Scientist: The target is the class Ib ribonucleoside-diphosphate reductase assembly flavoprotein NrdI, from an unclassified Spiroplasma.

Target sequence: MHNDVIKVTSDKVVKPKGAIHVVYYSSISNNTHRFIQKLAVLNSRIPYQLSEELLVNQDYVLITPSYSGGGEFKKGAVPSQVIKFLNNKQNRDFCRGVIASGNTNFGSTFAMAGPILSKKLNVPLLYQFELLGTEHDVTTVRKVLTDFWSSNDGESE

Starting minibinder: EEYKELFFIESKYGFLLAFYFGGKYYVALVKKDSFESNNAELDTLEEAEKLIKEVKKLLKEGKFN

Predicted starting complex, target first:
Amino acid sequence: MHNDVIKVTSDKVVKPKGAIHVVYYSSISNNTHRFIQKLAVLNSRIPYQLSEELLVNQDYVLITPSYSGGGEFKKGAVPSQVIKFLNNKQNRDFCRGVIASGNTNFGSTFAMAGPILSKKLNVPLLYQFELLGTEHDVTTVRKVLTDFWSSNDGESE
Amino acid sequence: EEYKELFFIESKYGFLLAFYFGGKYYVALVKKDSFESNNAELDTLEEAEKLIKEVKKLLKEGKFN
Repeated sequence: MHNDVIKVTSDKVVKPKGAIHVVYYSSISNNTHRFIQKLAVLNSRIPYQLSEELLVNQDYVLITPSYSGGGEFKKGAVPSQVIKFLNNKQNRDFCRGVIASGNTNFGSTFAMAGPILSKKLNVPLLYQFELLGTEHDVTTVRKVLTDFWSSNDGESE
Repeated sequence: EEYKELFFIESKYGFLLAFYFGGKYYVALVKKDSFESNNAELDTLEEAEKLIKEVKKLLKEGKFN
């Protein structure tokens, strides 16, 4: 079984074109924002305010935090801001993959939004990390993104 | 840590996804026409299997909360 990528067995994975591009959401805690800054790639931040919009016009990987409830069946894995962003068909159609993070401020270390979004969008879950992004996570995500973009040329394996 | 899908089933009302990650077990019930979900984080496979059986019934009947 593959550790960092969910295979899309019924559909082919659509690899991204153009420059490496990340679209992300980060709460007011800015944990994900700080991770994106360390990542140092072209990026766009989904607005915190639901009254604001972001429209994208090139391929991207979505990076989002998520929430989990304890043993009870609770709502809210995918942030409302991410849902609004993805409800726009153009934004949805440019998504090529998902990376998800856990948020230490919620007492849970797991990111549930990634697997859910991967299934809904029919795109791979490329990486998932549970805590604040470490230097190892930054290095890994840079490699994952580089590999993901480079395989689009038919030279990738 | 390693992600492992444990169970996936879809109906006209949405889908049930269960998976393992980071020492915990997760069960999600996701509505067909939205990104909204109900979720649980569990300590053991046995707990996850029990919840999967319950959630399968909700999925078949379209009883989302």

Colleague: Every structure and binding outcome here is predicted rather than measured.

Scientist: The first step mutates the binder from E to H at position 5 and V to F at 55. E5 forms a salt bridge with target K119, and V55 rests against target F73. What happens?

Colleague: The variant is less likely to bind, by the model, and has no reliable placement. Mostly uncharged histidine probably weakens the salt bridge, though either mutation could be responsible.

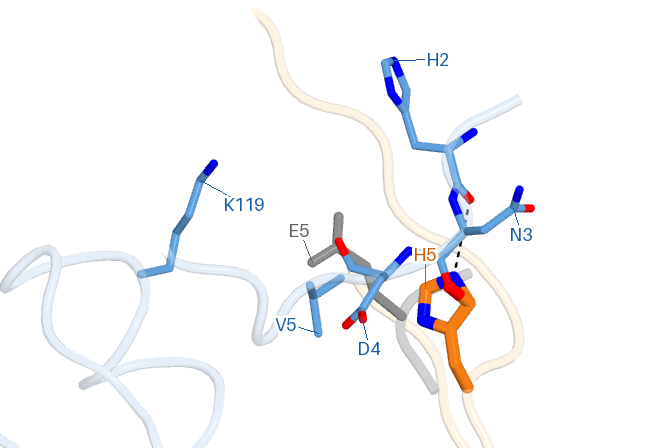
E to H at 5 near target K119, with old side chains gray, new ones orange and target residues blue. In every panel, a dashed line is a polar contact in that particular model; the text counts only contacts that most of the models share.

Scientist: What about F to I at 19, V to W at 27 and N to F at 38? F19 contacts target M112 and P115, V27 grazes target F73 and M112, and N38 meets F73.

Colleague: Predicted binding is about the same, so the starting design remains the template, our best so far. I19 keeps both partners and adds target A111, W27 only brushes M112, and F38 shifts to target K75. Binder V55 loses F73, so gains and losses may cancel.

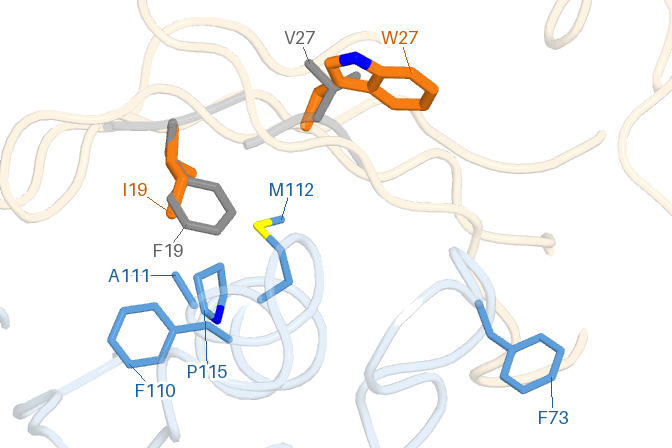
F to I at 19 and V to W at 27, with target F73, M112 and P115.

Scientist: And V to F at 27, with A to V at 28? V27 is marginal, while A28 sits against target I116.

Colleague: By the model, binding becomes less likely, and the arrangement is uncertain. A branched valine may not fit where alanine does.

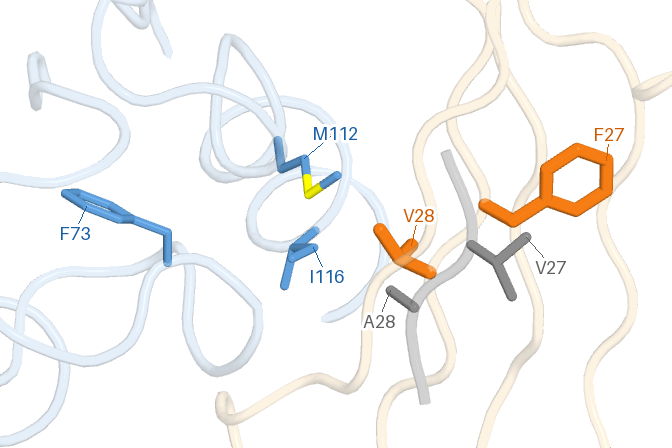
V to F at 27 and A to V at 28, with target F73, M112 and I116.

Scientist: Next come E to Y at 2, F to L at 35 and N to D at 38. E2 has no steady partner, F35 nestles among target I83, L86, R92, L117, K120 and L121, and N38 touches F73.

Colleague: The model rates this less likely to bind and cannot settle on a complex. Leucine might underfill that largely hydrophobic pocket, but the mutations can't be separated.

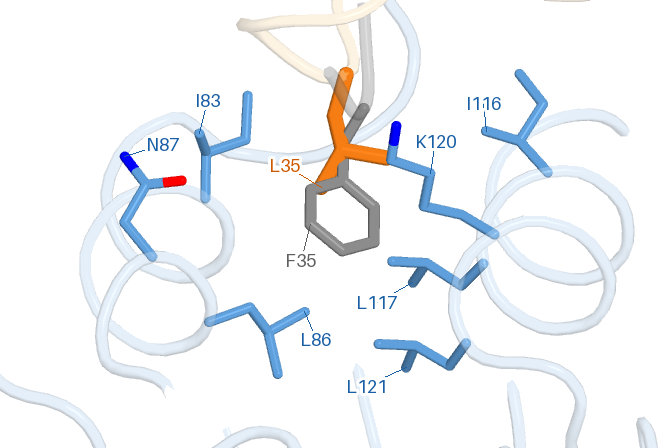
F to L at 35, with target I83, L86, L117 and L121.

Scientist: Take E to Q at 5 and K to R at 32. E5 pairs with target K119, and K32's backbone hydrogen-bonds to target K120.

Colleague: The predicted chance of binding falls, with no dependable structure. Glutamine has roughly glutamate's shape without its charge, which points tentatively to the salt bridge.

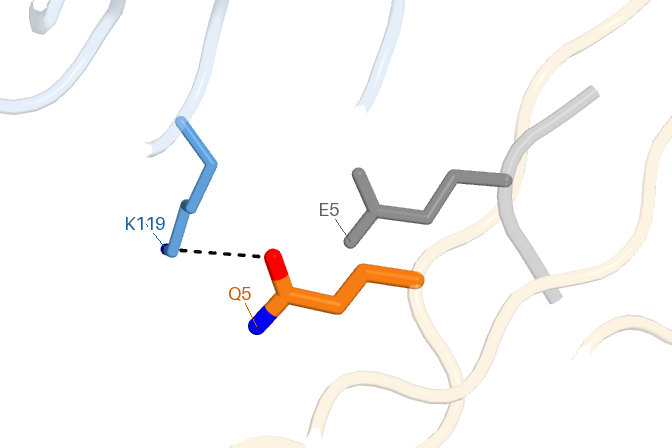
E to Q at 5 beside target K119.

Scientist: How about A to Y at 28, V to W at 30 and S to N at 37? A28 and V30 contact target I116, V30 also meets K120, and S37 skims I116 and the target's K74 to A77 stretch.

Colleague: That is far less likely to bind, by the model, which finds no convincing fit. Large rings replacing small residues probably crowd I116.

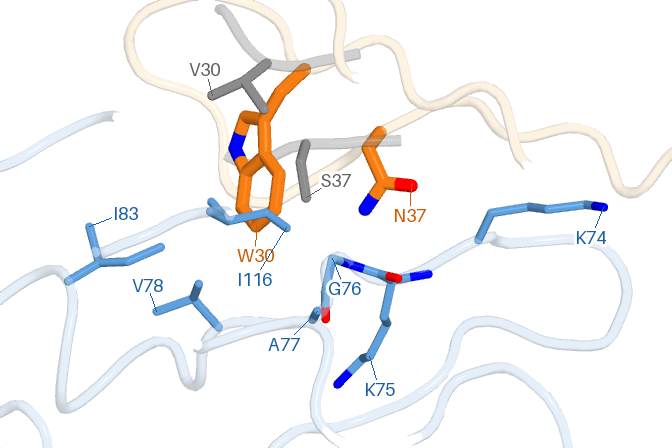
V to W at 30 and S to N at 37, with target G76, A77 and I116.

Scientist: Now N to Q at 39 and E to Y at 41. N39 hydrogen-bonds to target K74's backbone and touches M112, while E41 grazes target G71 and S108.

Colleague: Binding looks less likely to the model, and the placement is unresolved. The longer glutamine may overshoot asparagine's hydrogen bond, or the tyrosine may be too bulky.

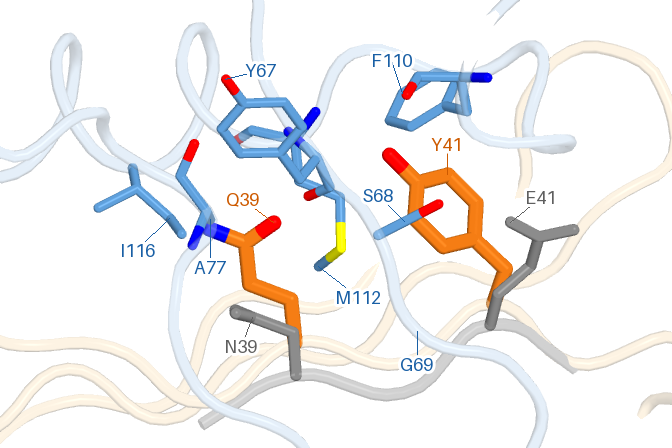
N to Q at 39 and E to Y at 41, laid onto the template's pose near target G69, A77 and M112.

Scientist: What does E to M at 5 do alone, at the salt bridge with target K119?

Colleague: It makes binding less likely, by the model, with no trustworthy complex. This isolates position 5. Histidine, glutamine and methionine all lack the negative charge, which is probably what matters.

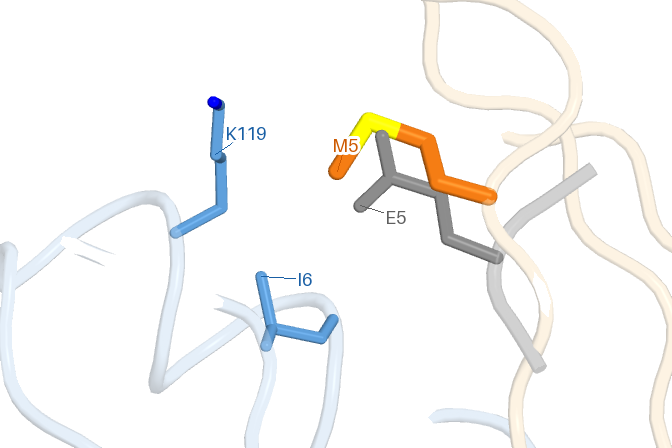
E to M at 5, with target I6 and K119.

Scientist: Consider F to Y at 15, E to A at 36 and N to P at 38. F15 lies against target K119 and K120, E36 brushes target I83, and N38 meets F73.

Colleague: The model finds it much less likely to bind and gives no firm orientation. Proline lacks a backbone NH and may distort the strand leading to binder N39, though it isn't tested alone.

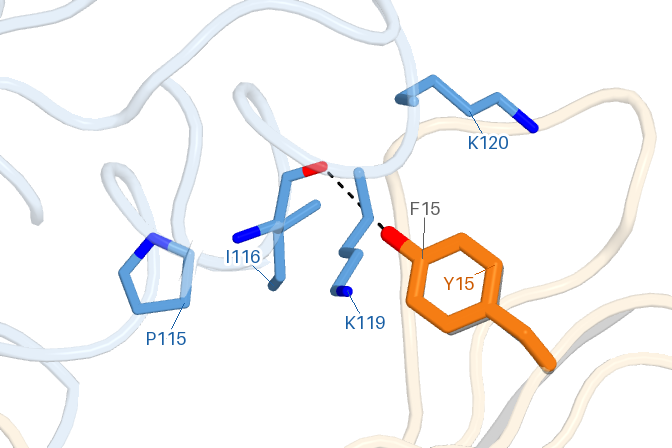
F to Y at 15, with target K119 and K120.

Scientist: Then F to M at 15, F to Q at 21 and N to Y at 38? F15 contacts target K119 and K120, F21 target F110 and Q128, and N38 target F73.

Colleague: This variant is more likely to bind, by the model, and becomes the template. M15 keeps both lysines, Q21 retains F110 and hydrogen-bonds to Q128, and Y38 adds target K75. An amide plausibly suits polar Q128 better than a ring does, but the credit belongs to the set.

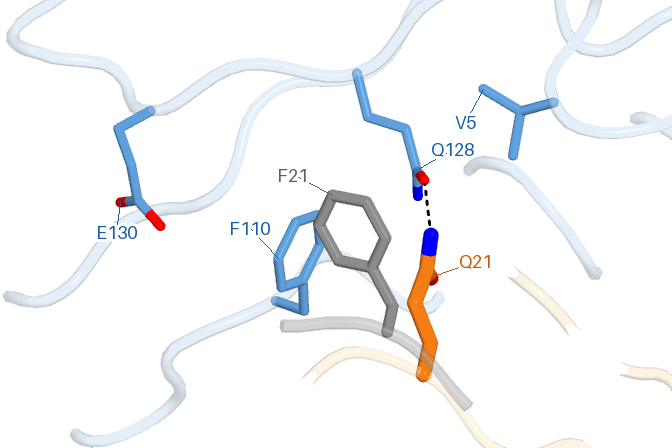
F to Q at 21, with target F110 and Q128.

Scientist: What about F to E at 7? F7 makes no lasting contact with the target.

Colleague: The modelled likelihood of binding rises, and the mutation is carried forward. E7 has no steady partner either, and binder E36 loses its salt bridge with target K75, so contacts don't explain the gain. Perhaps a negative charge suits this lysine-rich surface from a distance.

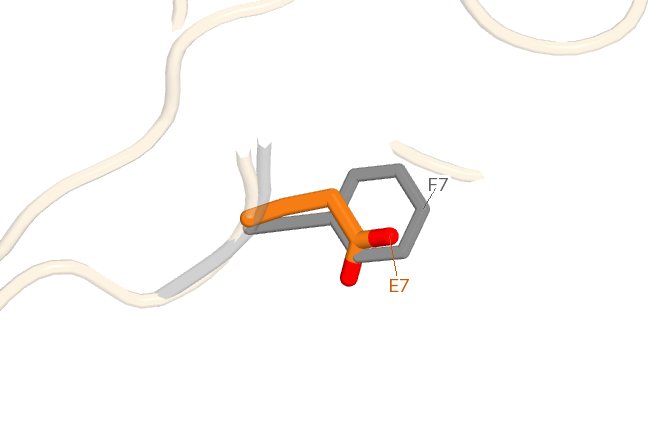
F to E at 7, with no target residue close enough to draw.

Scientist: Next are K to S at 32 and E to Q at 41. K32's backbone bonds to target K120, and E41 now rests on target S108.

Colleague: The model sees little difference, so the template stays. S32 keeps the hydrogen bond, which needs no particular side chain. Q41 only skims target G70, G71 and T109, suggesting the S108 contact is dispensable.

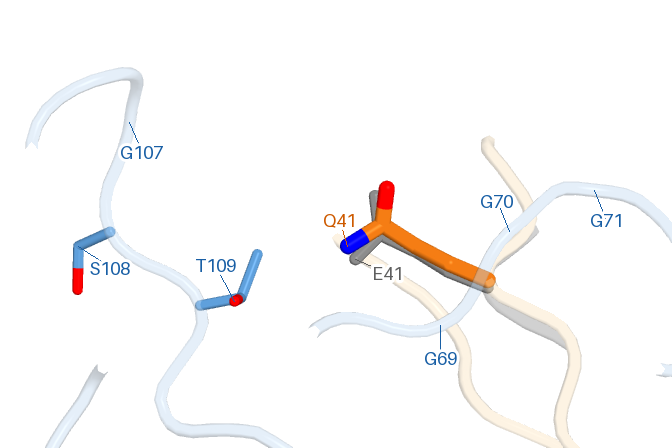
E to Q at 41, with target G70, G71, S108 and T109.

Scientist: And F to L at 19, F to L at 35 and E to D at 41? F19 covers target M112 and P115, F35 fills the pocket around target L117, and E41 touches S108.

Colleague: It is about as likely to bind, by the model, and isn't kept. L19 holds both partners, L35 loses target R92 and L121, and D41 hydrogen-bonds to target G71's backbone. Leucine at 35 is tolerable here, possibly through compensation, so it needn't have caused the earlier drop.

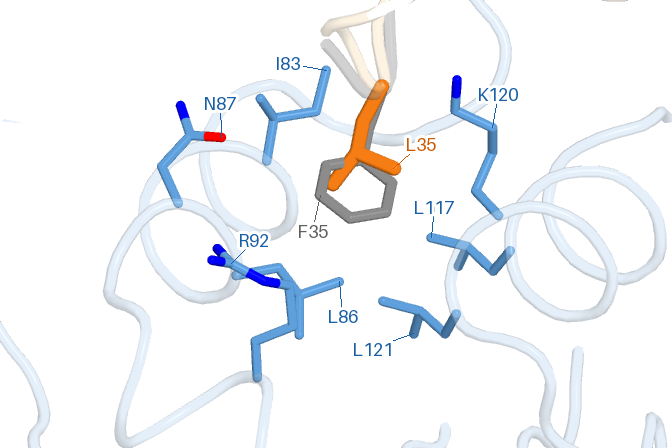
F to L at 35, with target L86, R92, L117 and L121.

Scientist: Suppose M to F at 15, Q to Y at 21 and Y to N at 38. M15 contacts target K119 and K120, Q21 bonds to target Q128, and Y38 spans target F73 to K75.

Colleague: The prediction turns less favorable for binding. F15 keeps the lysines, but Y21 trades the Q128 bond for contact with target F110, N38 retains only F73, and binder V30 loses K120. The missing hydrogen bond may contribute.

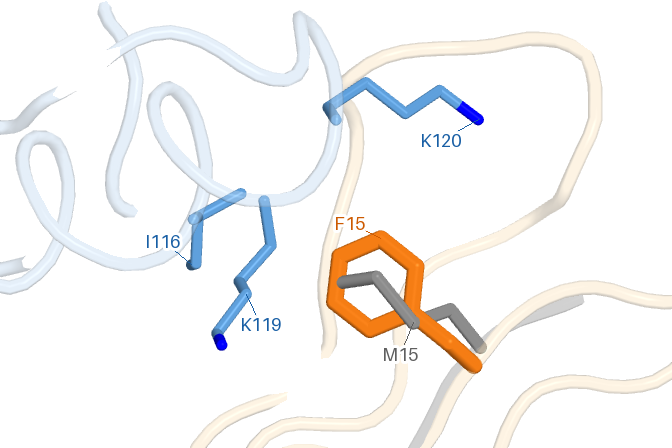
M to F at 15, with target I116, K119 and K120.

Scientist: What of K to W at 32 and S to Y at 37? Their backbones bond to target K120 and G76, respectively.

Colleague: Binding is far less likely, by the model, and no clear complex emerges. Both variants enlarging position 37 fare badly, so space there may be tight, although neither isolates it.

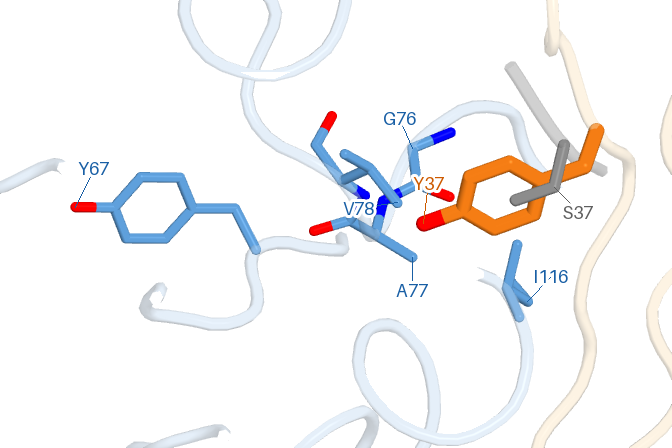
S to Y at 37, laid onto the template's pose near target G76, A77 and V78.

Scientist: Now E to M at 5 with Y to F at 38. E5 pairs with target K119, and Y38 lies along target F73 to K75.

Colleague: The predicted chance of binding drops sharply. M5 hardly reaches K119, and F38 loses K74. Given methionine's result alone, the broken salt bridge is the main suspect.

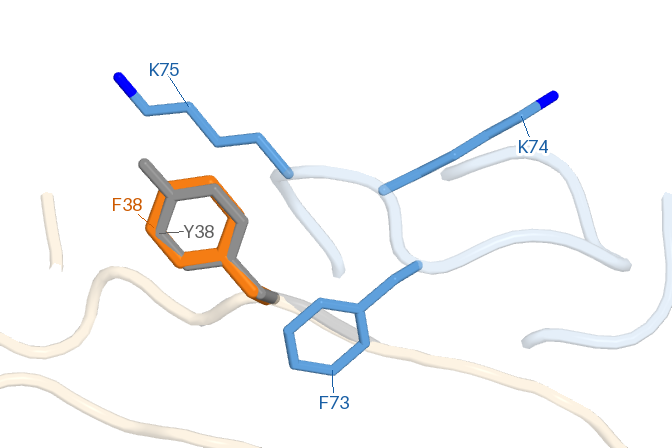
Y to F at 38, with target F73, K74 and K75.

Scientist: How about Y to N at 38 and L to K at 51? Y38 covers that same stretch, and L51 touches target F73.

Colleague: By the model, this is more likely to bind, and it becomes the template. N38 contacts F73 and hydrogen-bonds to its backbone, while K51 has no steady partner. That bond may help, but N38 also appeared in a poorer variant, so its context seems to matter.

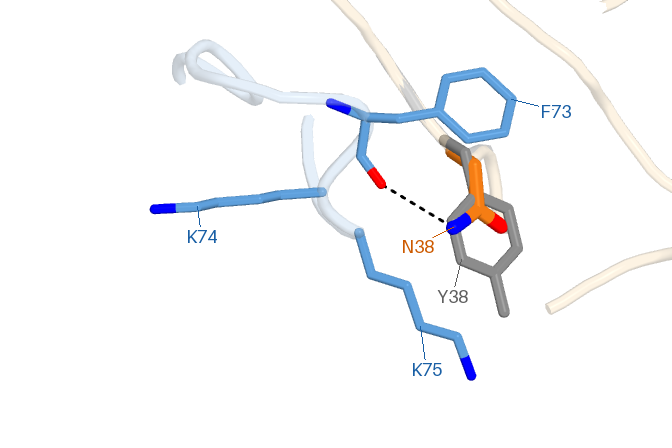
Y to N at 38, with target F73, K74 and K75.

Scientist: Take M to R at 15, Y to Q at 26 and K to L at 32. M15 contacts target I116, K119 and K120, Y26 rests on target M112, and K32's backbone bonds to K120.

Colleague: The model judges it much less likely to bind. Q26 keeps M112 and adds target T109, and L32 keeps its bond. R15, however, puts a positive charge beside K120, making repulsion a plausible cause.

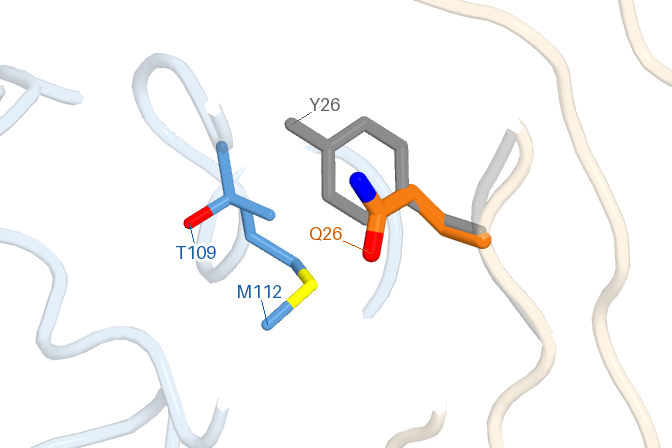
Y to Q at 26, with target T109 and M112.

Scientist: Which design is best overall?

Colleague: The current template, carrying E7, M15, Q21 and K51, with position 38 back to N. By the model, it is far more likely to bind than the start, and its interface is confidently predicted.

Final sequence: EEYKELEFIESKYGMLLAFYQGGKYYVALVKKDSFESNNAELDTLEEAEKKIKEVKKLLKEGKFN

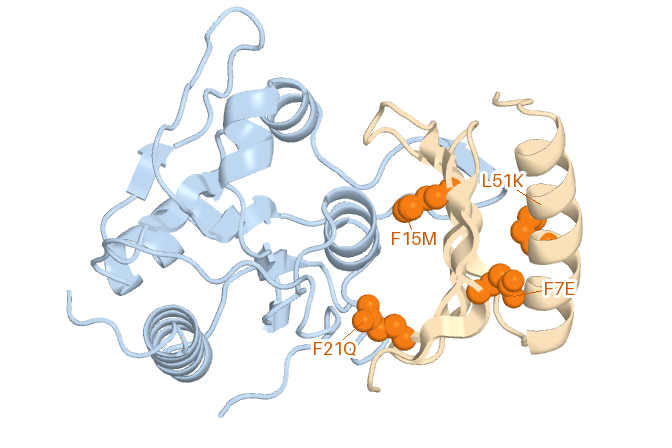
The final complex, with the target pale blue, the binder pale orange and side chains that differ from the start as orange spheres.

Scientist: So what does this target want from a binder?

Colleague: The predictions favor a negative charge at binder position 5 for target K119, and hydrophobic side chains at 15, 17, 19, 28 and 30 along the target's M112 to K120 stretch. A large hydrophobe at 35 fills the pocket around target L117, while binder L29, A40, V55 and L58 surround target F73.

They also favor glutamine at 21 for target Q128, and S37, N38 and N39 for hydrogen bonds to the target's backbone from F73 to G76. Away from the interface, glutamate beats phenylalanine at 7.

Avoid neutralizing position 5. On weaker evidence from combined mutations, also avoid a positive charge at 15, proline at 38 and extra bulk at 28, 30, 37 or 39.